A tyrosine sits amid the binding site of UPF0297 protein GX291_04550, from Bacillota, offering an aromatic ring on a surface that mixes nonpolar, amide and charged side chains. This protein is the target of a helical minibinder of 90 residues. Every structure and every effect on binding described here comes from computation, not from experiment.

Target sequence: MSENLNNTMKYDGFQEQELSMSEVIRIVYRALKERGYEPENQIVGYILSGDPTYITSHNDARKLVRQVERDDLLAAILKSYIENEKIAE

Starting binder: MSEEEREDKEKTLELLEKLEEFEKVETDLSKLRVLAYIAFARVEEVNKELANEALREIKRARTVEELKEIIRKYLGEALERVERAIRAAQ

## A41G

Problem: What happens when binder A41, in helix 2, becomes glycine?

Solution: The predicted effect is strongly negative. A41 rests against target N41 and makes a backbone hydrogen bond with target Q42, whereas the mutant cannot be placed reliably. Glycine removes the methyl group and probably loosens the helix.

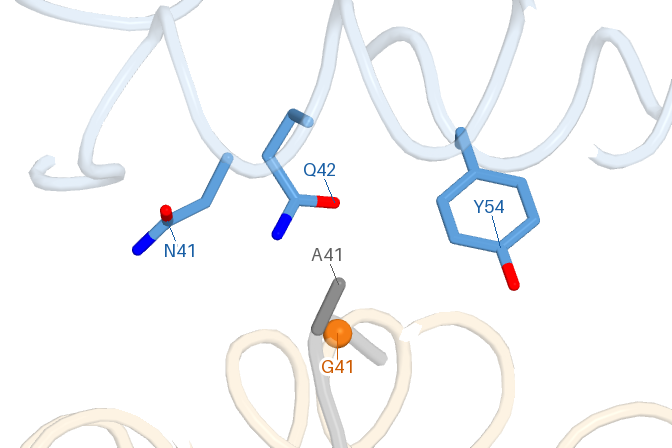
A41G beside target N41, Q42 and Y54, with the old side chain gray, the new one orange and target residues blue. Only one of the repeated predictions is pictured each time, with dashes for its possible hydrogen bonds; the text follows the consensus of the predictions, so the two can differ.

## A41L and R42V

Problem: How do A41L and R42V, neighbors in helix 2, fare together?

Solution: They underperform badly in silico, with no dependable binding mode. Leucine may crowd the alanine's space, and valine cannot reproduce the arginine's salt bridge to target D51 or hydrogen bond to target T53. Either could be responsible.

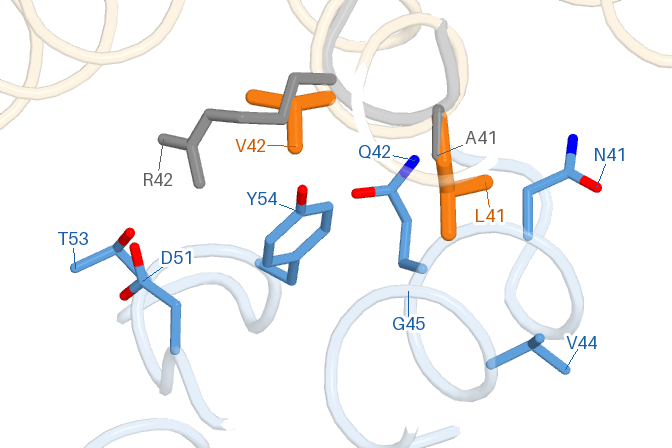
A41L and R42V overlaid on the earlier pose, near target N41, Q42, D51, T53 and Y54.

## Y37R and E44D

Problem: What follows from Y37R and E44D in helix 2?

Solution: The pair is predicted to destabilize the complex greatly, leaving its arrangement uncertain. Binder Y37 covers target V44 and L48, a nonpolar patch unlikely to welcome arginine. Binder E44 hydrogen-bonds to target Q42 and the backbone of target E38, which the shorter aspartate may not reach.

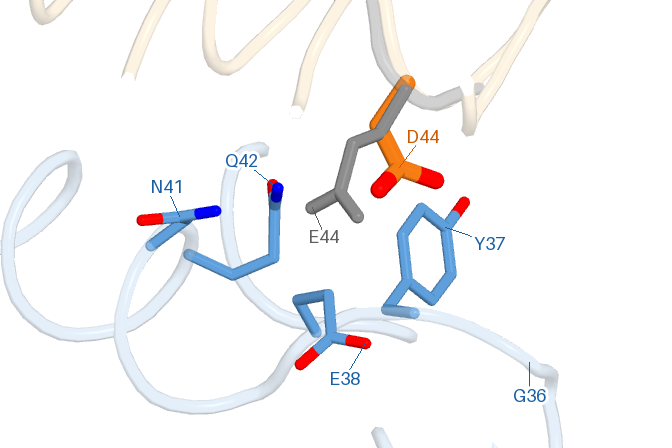
E44D with target Y37, E38, N41 and Q42.

## N52I

Problem: What does N52I do in helix 3?

Solution: It is predicted to stabilize the complex and is carried forward. A hydrogen bond to target N41 gives way to packing against target E38. Binder K48 gains packing and a salt bridge with that glutamate, while binder E44 stops packing there and gains a hydrogen bond to target N41, which loses its contact with binder A41. The benefit may come from this wider rearrangement.

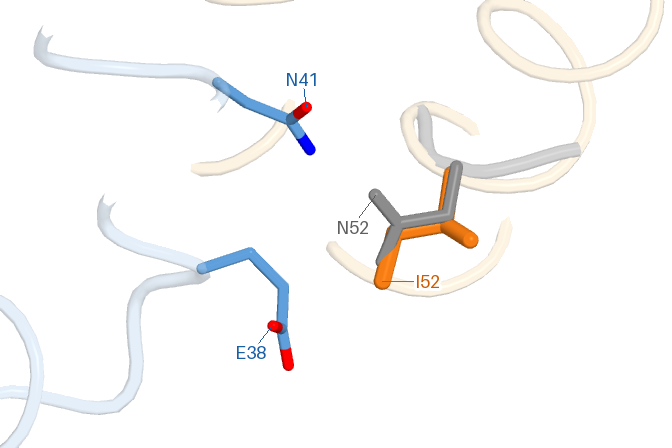
N52I with target E38 and N41.

## E4D and I38M

Problem: How does E4D in helix 1 combine with I38M in helix 2?

Solution: The predicted effect is neutral, and neither is kept. Binder E4 has a hydrogen bond to target S57 and a salt bridge to target R62, but aspartate only grazes R62. Methionine preserves the isoleucine's packing against target L48 and S49 and the backbone hydrogen bond with target Y54, though it no longer packs against that tyrosine.

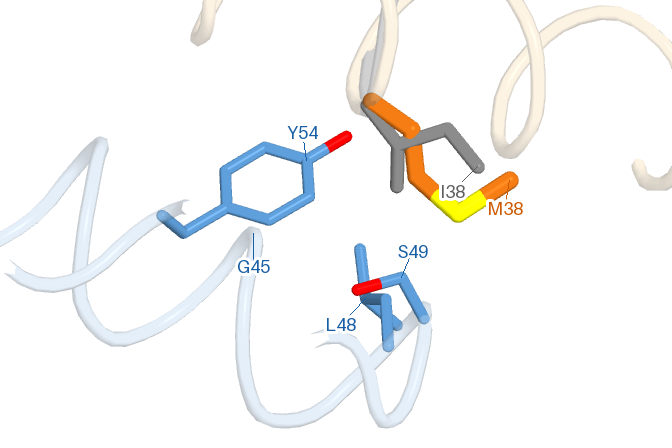
I38M among target G45, L48, S49 and Y54.

## A41R and E44K

Problem: What comes of placing positive charges in helix 2 with A41R and E44K?

Solution: The mutant greatly underperforms the best design so far in silico, and no credible complex emerges. Arginine may be too bulky where alanine meets target Q42 and Y54. Lysine cannot accept hydrogen bonds as the glutamate can.

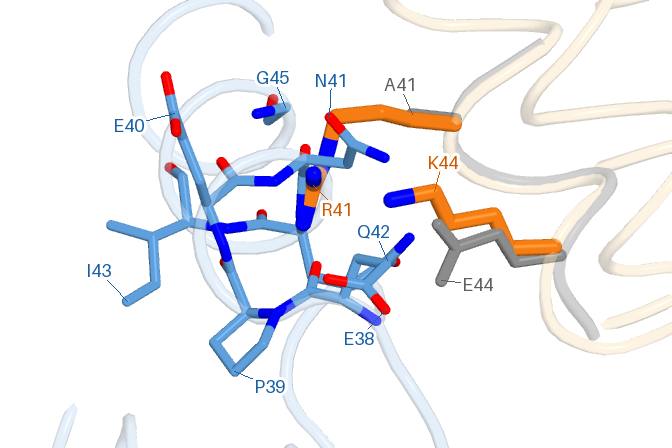
A41R and E44K superposed on the earlier pose, near target E38, N41, Q42 and G45.

## R42A and E45M

Problem: How does helix 2 respond to R42A with E45M?

Solution: The predicted effect is sharply negative. Alanine still touches target Y54 but gives up the arginine's links to target D51 and T53, and binder E44 loses its hydrogen bond to target N41. Methionine settles against target Y37, which the glutamate only brushed, so the missing arginine is the likelier cause.

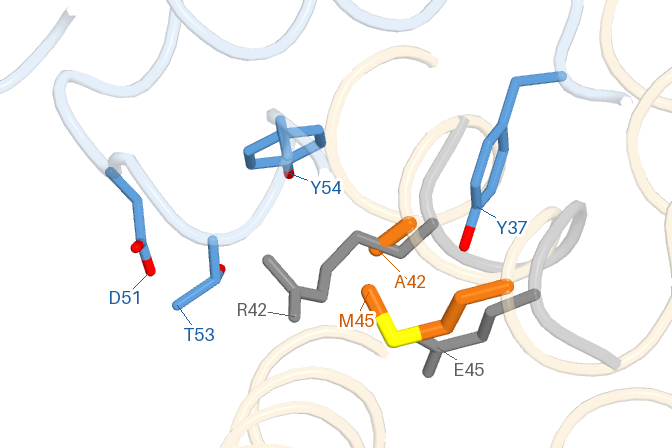
R42A and E45M with target Y37, D51, T53 and Y54.

## L15T and K48E

Problem: What is the effect of L15T in helix 1 and K48E in helix 3?

Solution: Together they are predicted to destabilize the complex severely, and the binder's placement becomes unclear. Binder K48 pairs with target E38, so reversing its charge probably brings repulsion. Binder L15 hardly reaches target Y54, though threonine could disturb the binder's own fold.

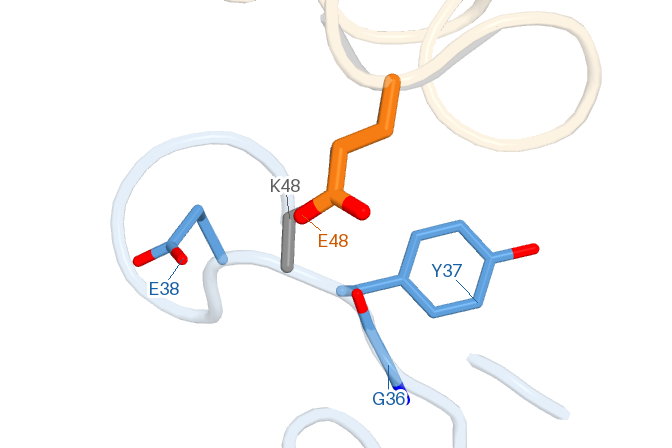
K48E laid onto the earlier pose, beside target G36, Y37 and E38.

## E44K

Problem: What does E44K in helix 2 do alone?

Solution: It underperforms by a wide margin in silico, losing a reliable pose even without A41R. The glutamate hydrogen-bonds to target N41, Q42 and the E38 backbone. Their amide NH groups plausibly suit a carboxylate, whereas lysine offers only another donor.

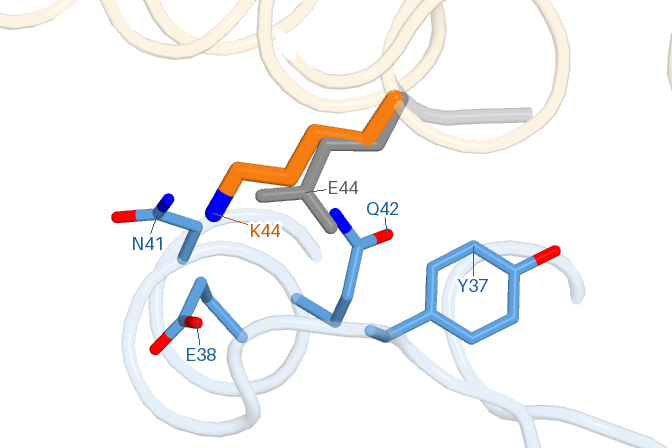
E44K overlaid on the earlier pose, with target Y37, E38, N41 and Q42.

## E4R and D8G

Problem: What happens with E4R and D8G in helix 1?

Solution: A large negative effect is predicted. The original acids form salt bridges with target R62, and neither replacement stays in contact with the target. Binder A41 and E44 also lose their hydrogen bonds to target Q42, although binder Y37 gains one to target N41. Charge repulsion and a more flexible helix may both contribute.

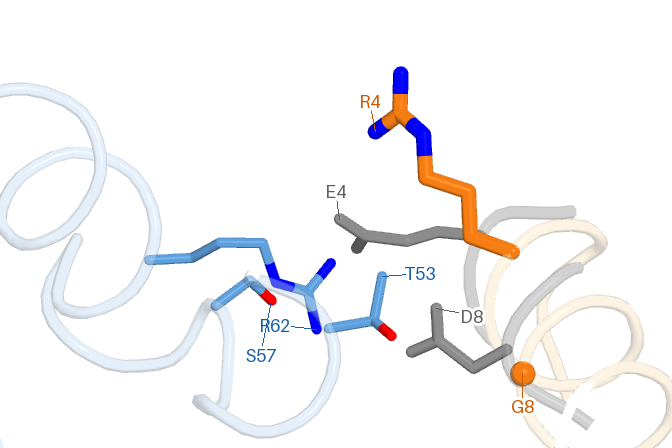
E4R and D8G with target T53, S57 and R62.

## E4L and E45M

Problem: How does E4L in helix 1 fare with E45M in helix 2?

Solution: The mutant performs about level in silico and is not kept. Leucine gives up contact with target S57 and R62, while methionine lies against target Y37. Unless these effects cancel, binder E4 is dispensable. The result also points toward R42A as the trouble in the earlier pairing with E45M.

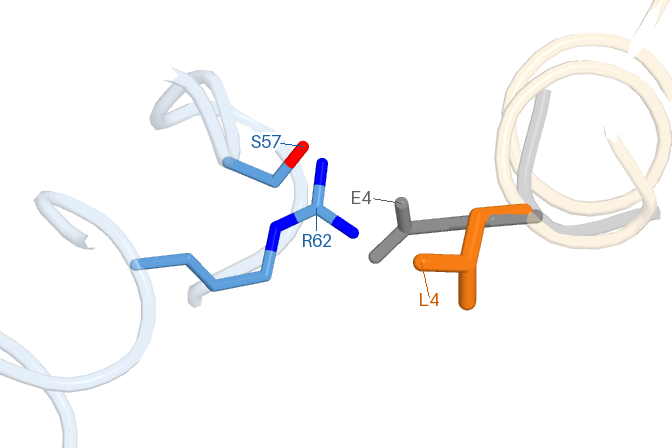
E4L with target S57 and R62.

## A41P and K48N

Problem: What results from A41P in helix 2 and K48N in helix 3?

Solution: The changes are predicted to destabilize the complex greatly. Proline retains the contacts with target Q42 and Y54 and adds target N41, but may distort the helix. Asparagine keeps the hydrogen bond to the target G36 backbone but loses target E38. Elsewhere, links from binder E4, D8 and Y37 to target S57, R62 and V44, respectively, disappear, while binder K59 gains a salt bridge to target E40.

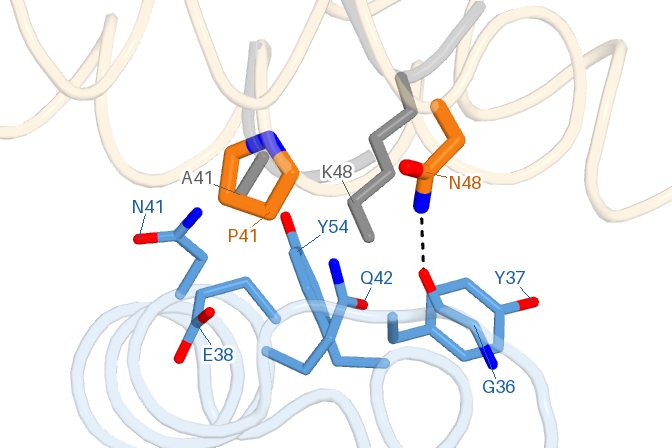
A41P and K48N with target G36, E38, N41, Q42 and Y54.

## E44R

Problem: How does E44R in helix 2 compare with the best design so far?

Solution: Its predicted effect is strongly negative, with no trustworthy pose. Like lysine, arginine is a positively charged donor, probably unable to replace the glutamate's hydrogen bonds to the target's amides.

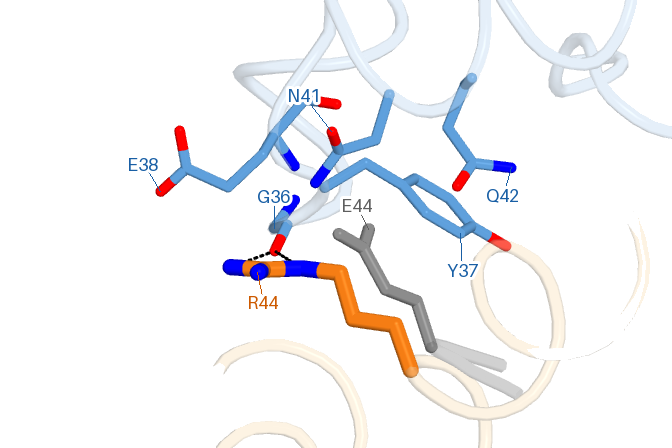
E44R near target Y37, E38, N41 and Q42.

## I38M and L79R

Problem: What happens when I38M in helix 2 joins L79R in helix 4?

Solution: The mutant outperforms the best design so far in silico, and both changes are kept. Methionine again holds target L48 and S49 and the backbone hydrogen bond with target Y54, and binder Y37 gains a hydrogen bond to target N41. Binder position 79 has no lasting target contact before or after, so the contacts do not clearly explain the gain.

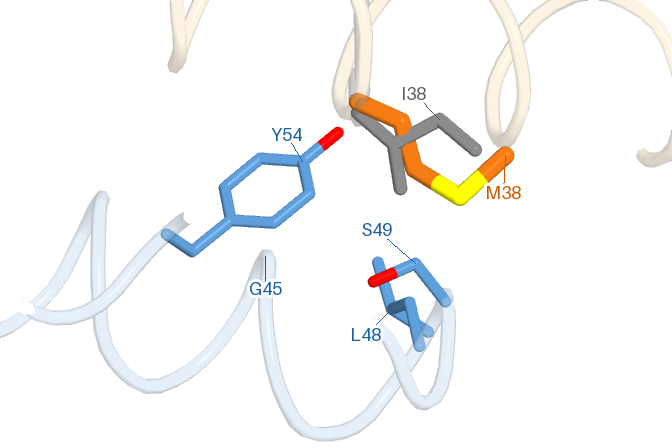
I38M beside target G45, L48, S49 and Y54.

## E4D

Problem: What does E4D in helix 1 do by itself?

Solution: Essentially no effect is predicted, and glutamate stays. The shorter acid loses target S57 and only skims target R62, again suggesting that these contacts matter little. Since E4D with I38M is also neutral, L79R may contribute to the preceding gain, though it is not tested alone.

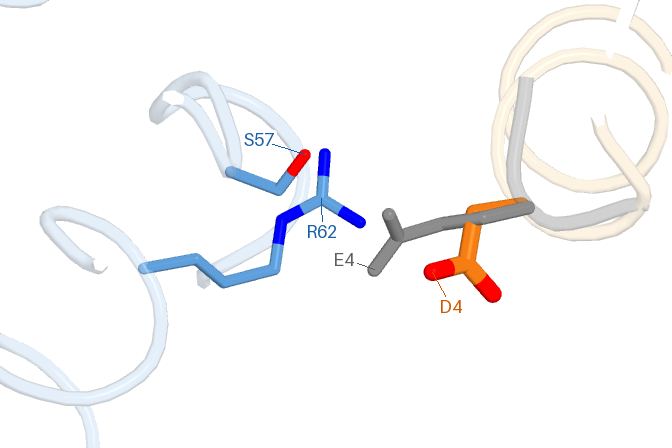
E4D with target S57 and R62.

## K11A and E44Q

Problem: How do K11A in helix 1 and E44Q in helix 2 fare?

Solution: In silico they underperform heavily, leaving no well-defined complex. Alanine cannot form the lysine's salt bridge to target D51. Glutamine has the glutamate's reach but lacks its charge, and may accept hydrogen bonds from the target less well. The two effects cannot be separated.

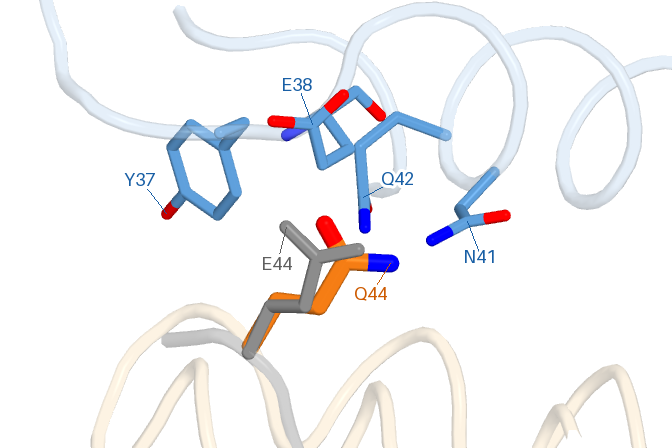
E44Q superposed on the earlier pose, with target Y37, E38, N41 and Q42.

## Y37A and K48R

Problem: What follows from Y37A in helix 2 and K48R in helix 3?

Solution: The predicted effect is negative. Alanine forfeits the tyrosine's contacts with target N41, V44 and L48. Arginine preserves the lysine's hydrogen bond to target G36 and salt bridge to target E38, but comes close to the positive target K33. Lost packing, repulsion or both may be responsible.

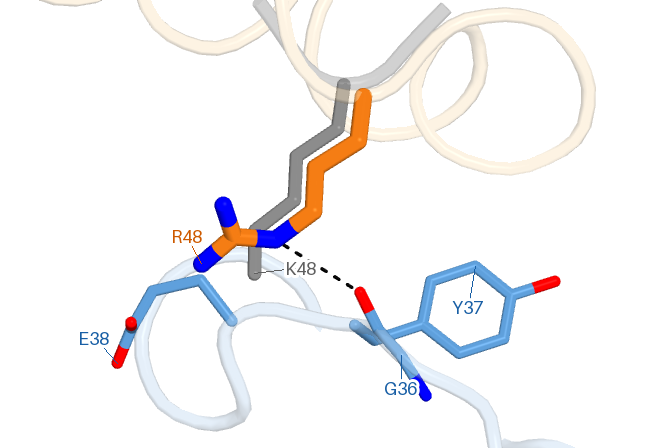
K48R with target G36, Y37 and E38.

## E45M and A54M

Problem: What do E45M in helix 2 and A54M in helix 3 do together?

Solution: They are predicted to stabilize the complex, and both are kept. Binder M45 lies against target Y37, as the glutamate does in the preceding best design, and may suit the ring better. Binder Y37 loses its hydrogen bond to target N41. Binder position 54 makes no steady target contact, but E45M brings no gain in its other pairings, so M54 may help within the binder.

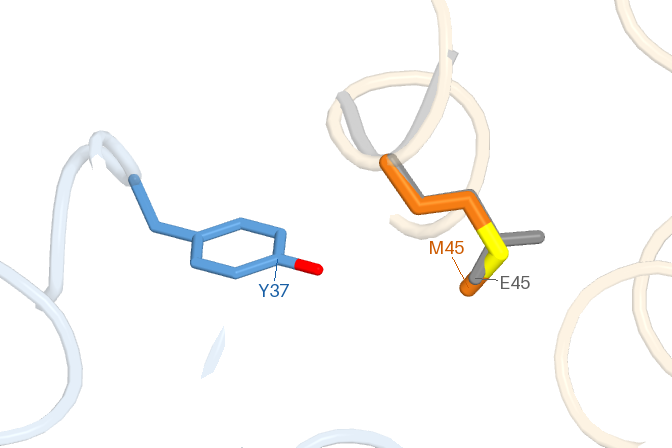
E45M beside target Y37.

## What the predictions favor

The best design overall carries I38M, E45M, N52I, A54M and L79R, and far outperforms the starting binder in silico.

Final binder: MSEEEREDKEKTLELLEKLEEFEKVETDLSKLRVLAYMAFARVEMVNKELAIEMLREIKRARTVEELKEIIRKYLGEARERVERAIRAAQ

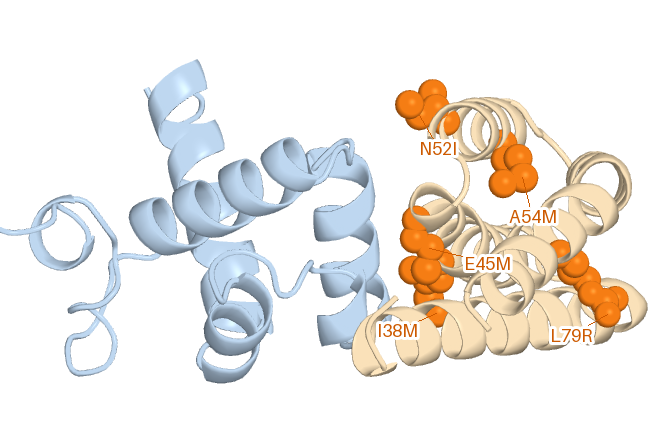
The whole final complex, with the target pale blue, the binder pale orange and side chains that differ from the start as orange spheres.

The predictions favor an interface built around binder helix 2. The clearest preferences are glutamate at 44, facing target N41, Q42 and the E38 backbone, and a small, helix-forming alanine at 41.

Paired changes suggest, less firmly, a need for complementary charges: binder R42 and K11 for target D51, binder K48 for target E38, and binder D8 for target R62. The favored packing groups are tyrosine at binder 37 for target V44 and L48, methionine or isoleucine at binder 38 for target L48 and S49, isoleucine at binder 52 for target E38, and possibly methionine at binder 45 for target Y37. Binder position 4 appears tolerant of aspartate or leucine.

In the binder, the predictions argue against positive charge at 44 and glycine at 41. They probably also disfavor bulk or proline at 41, a shorter or neutral side chain at 44, and removal of the charges that face target E38, D51 and R62.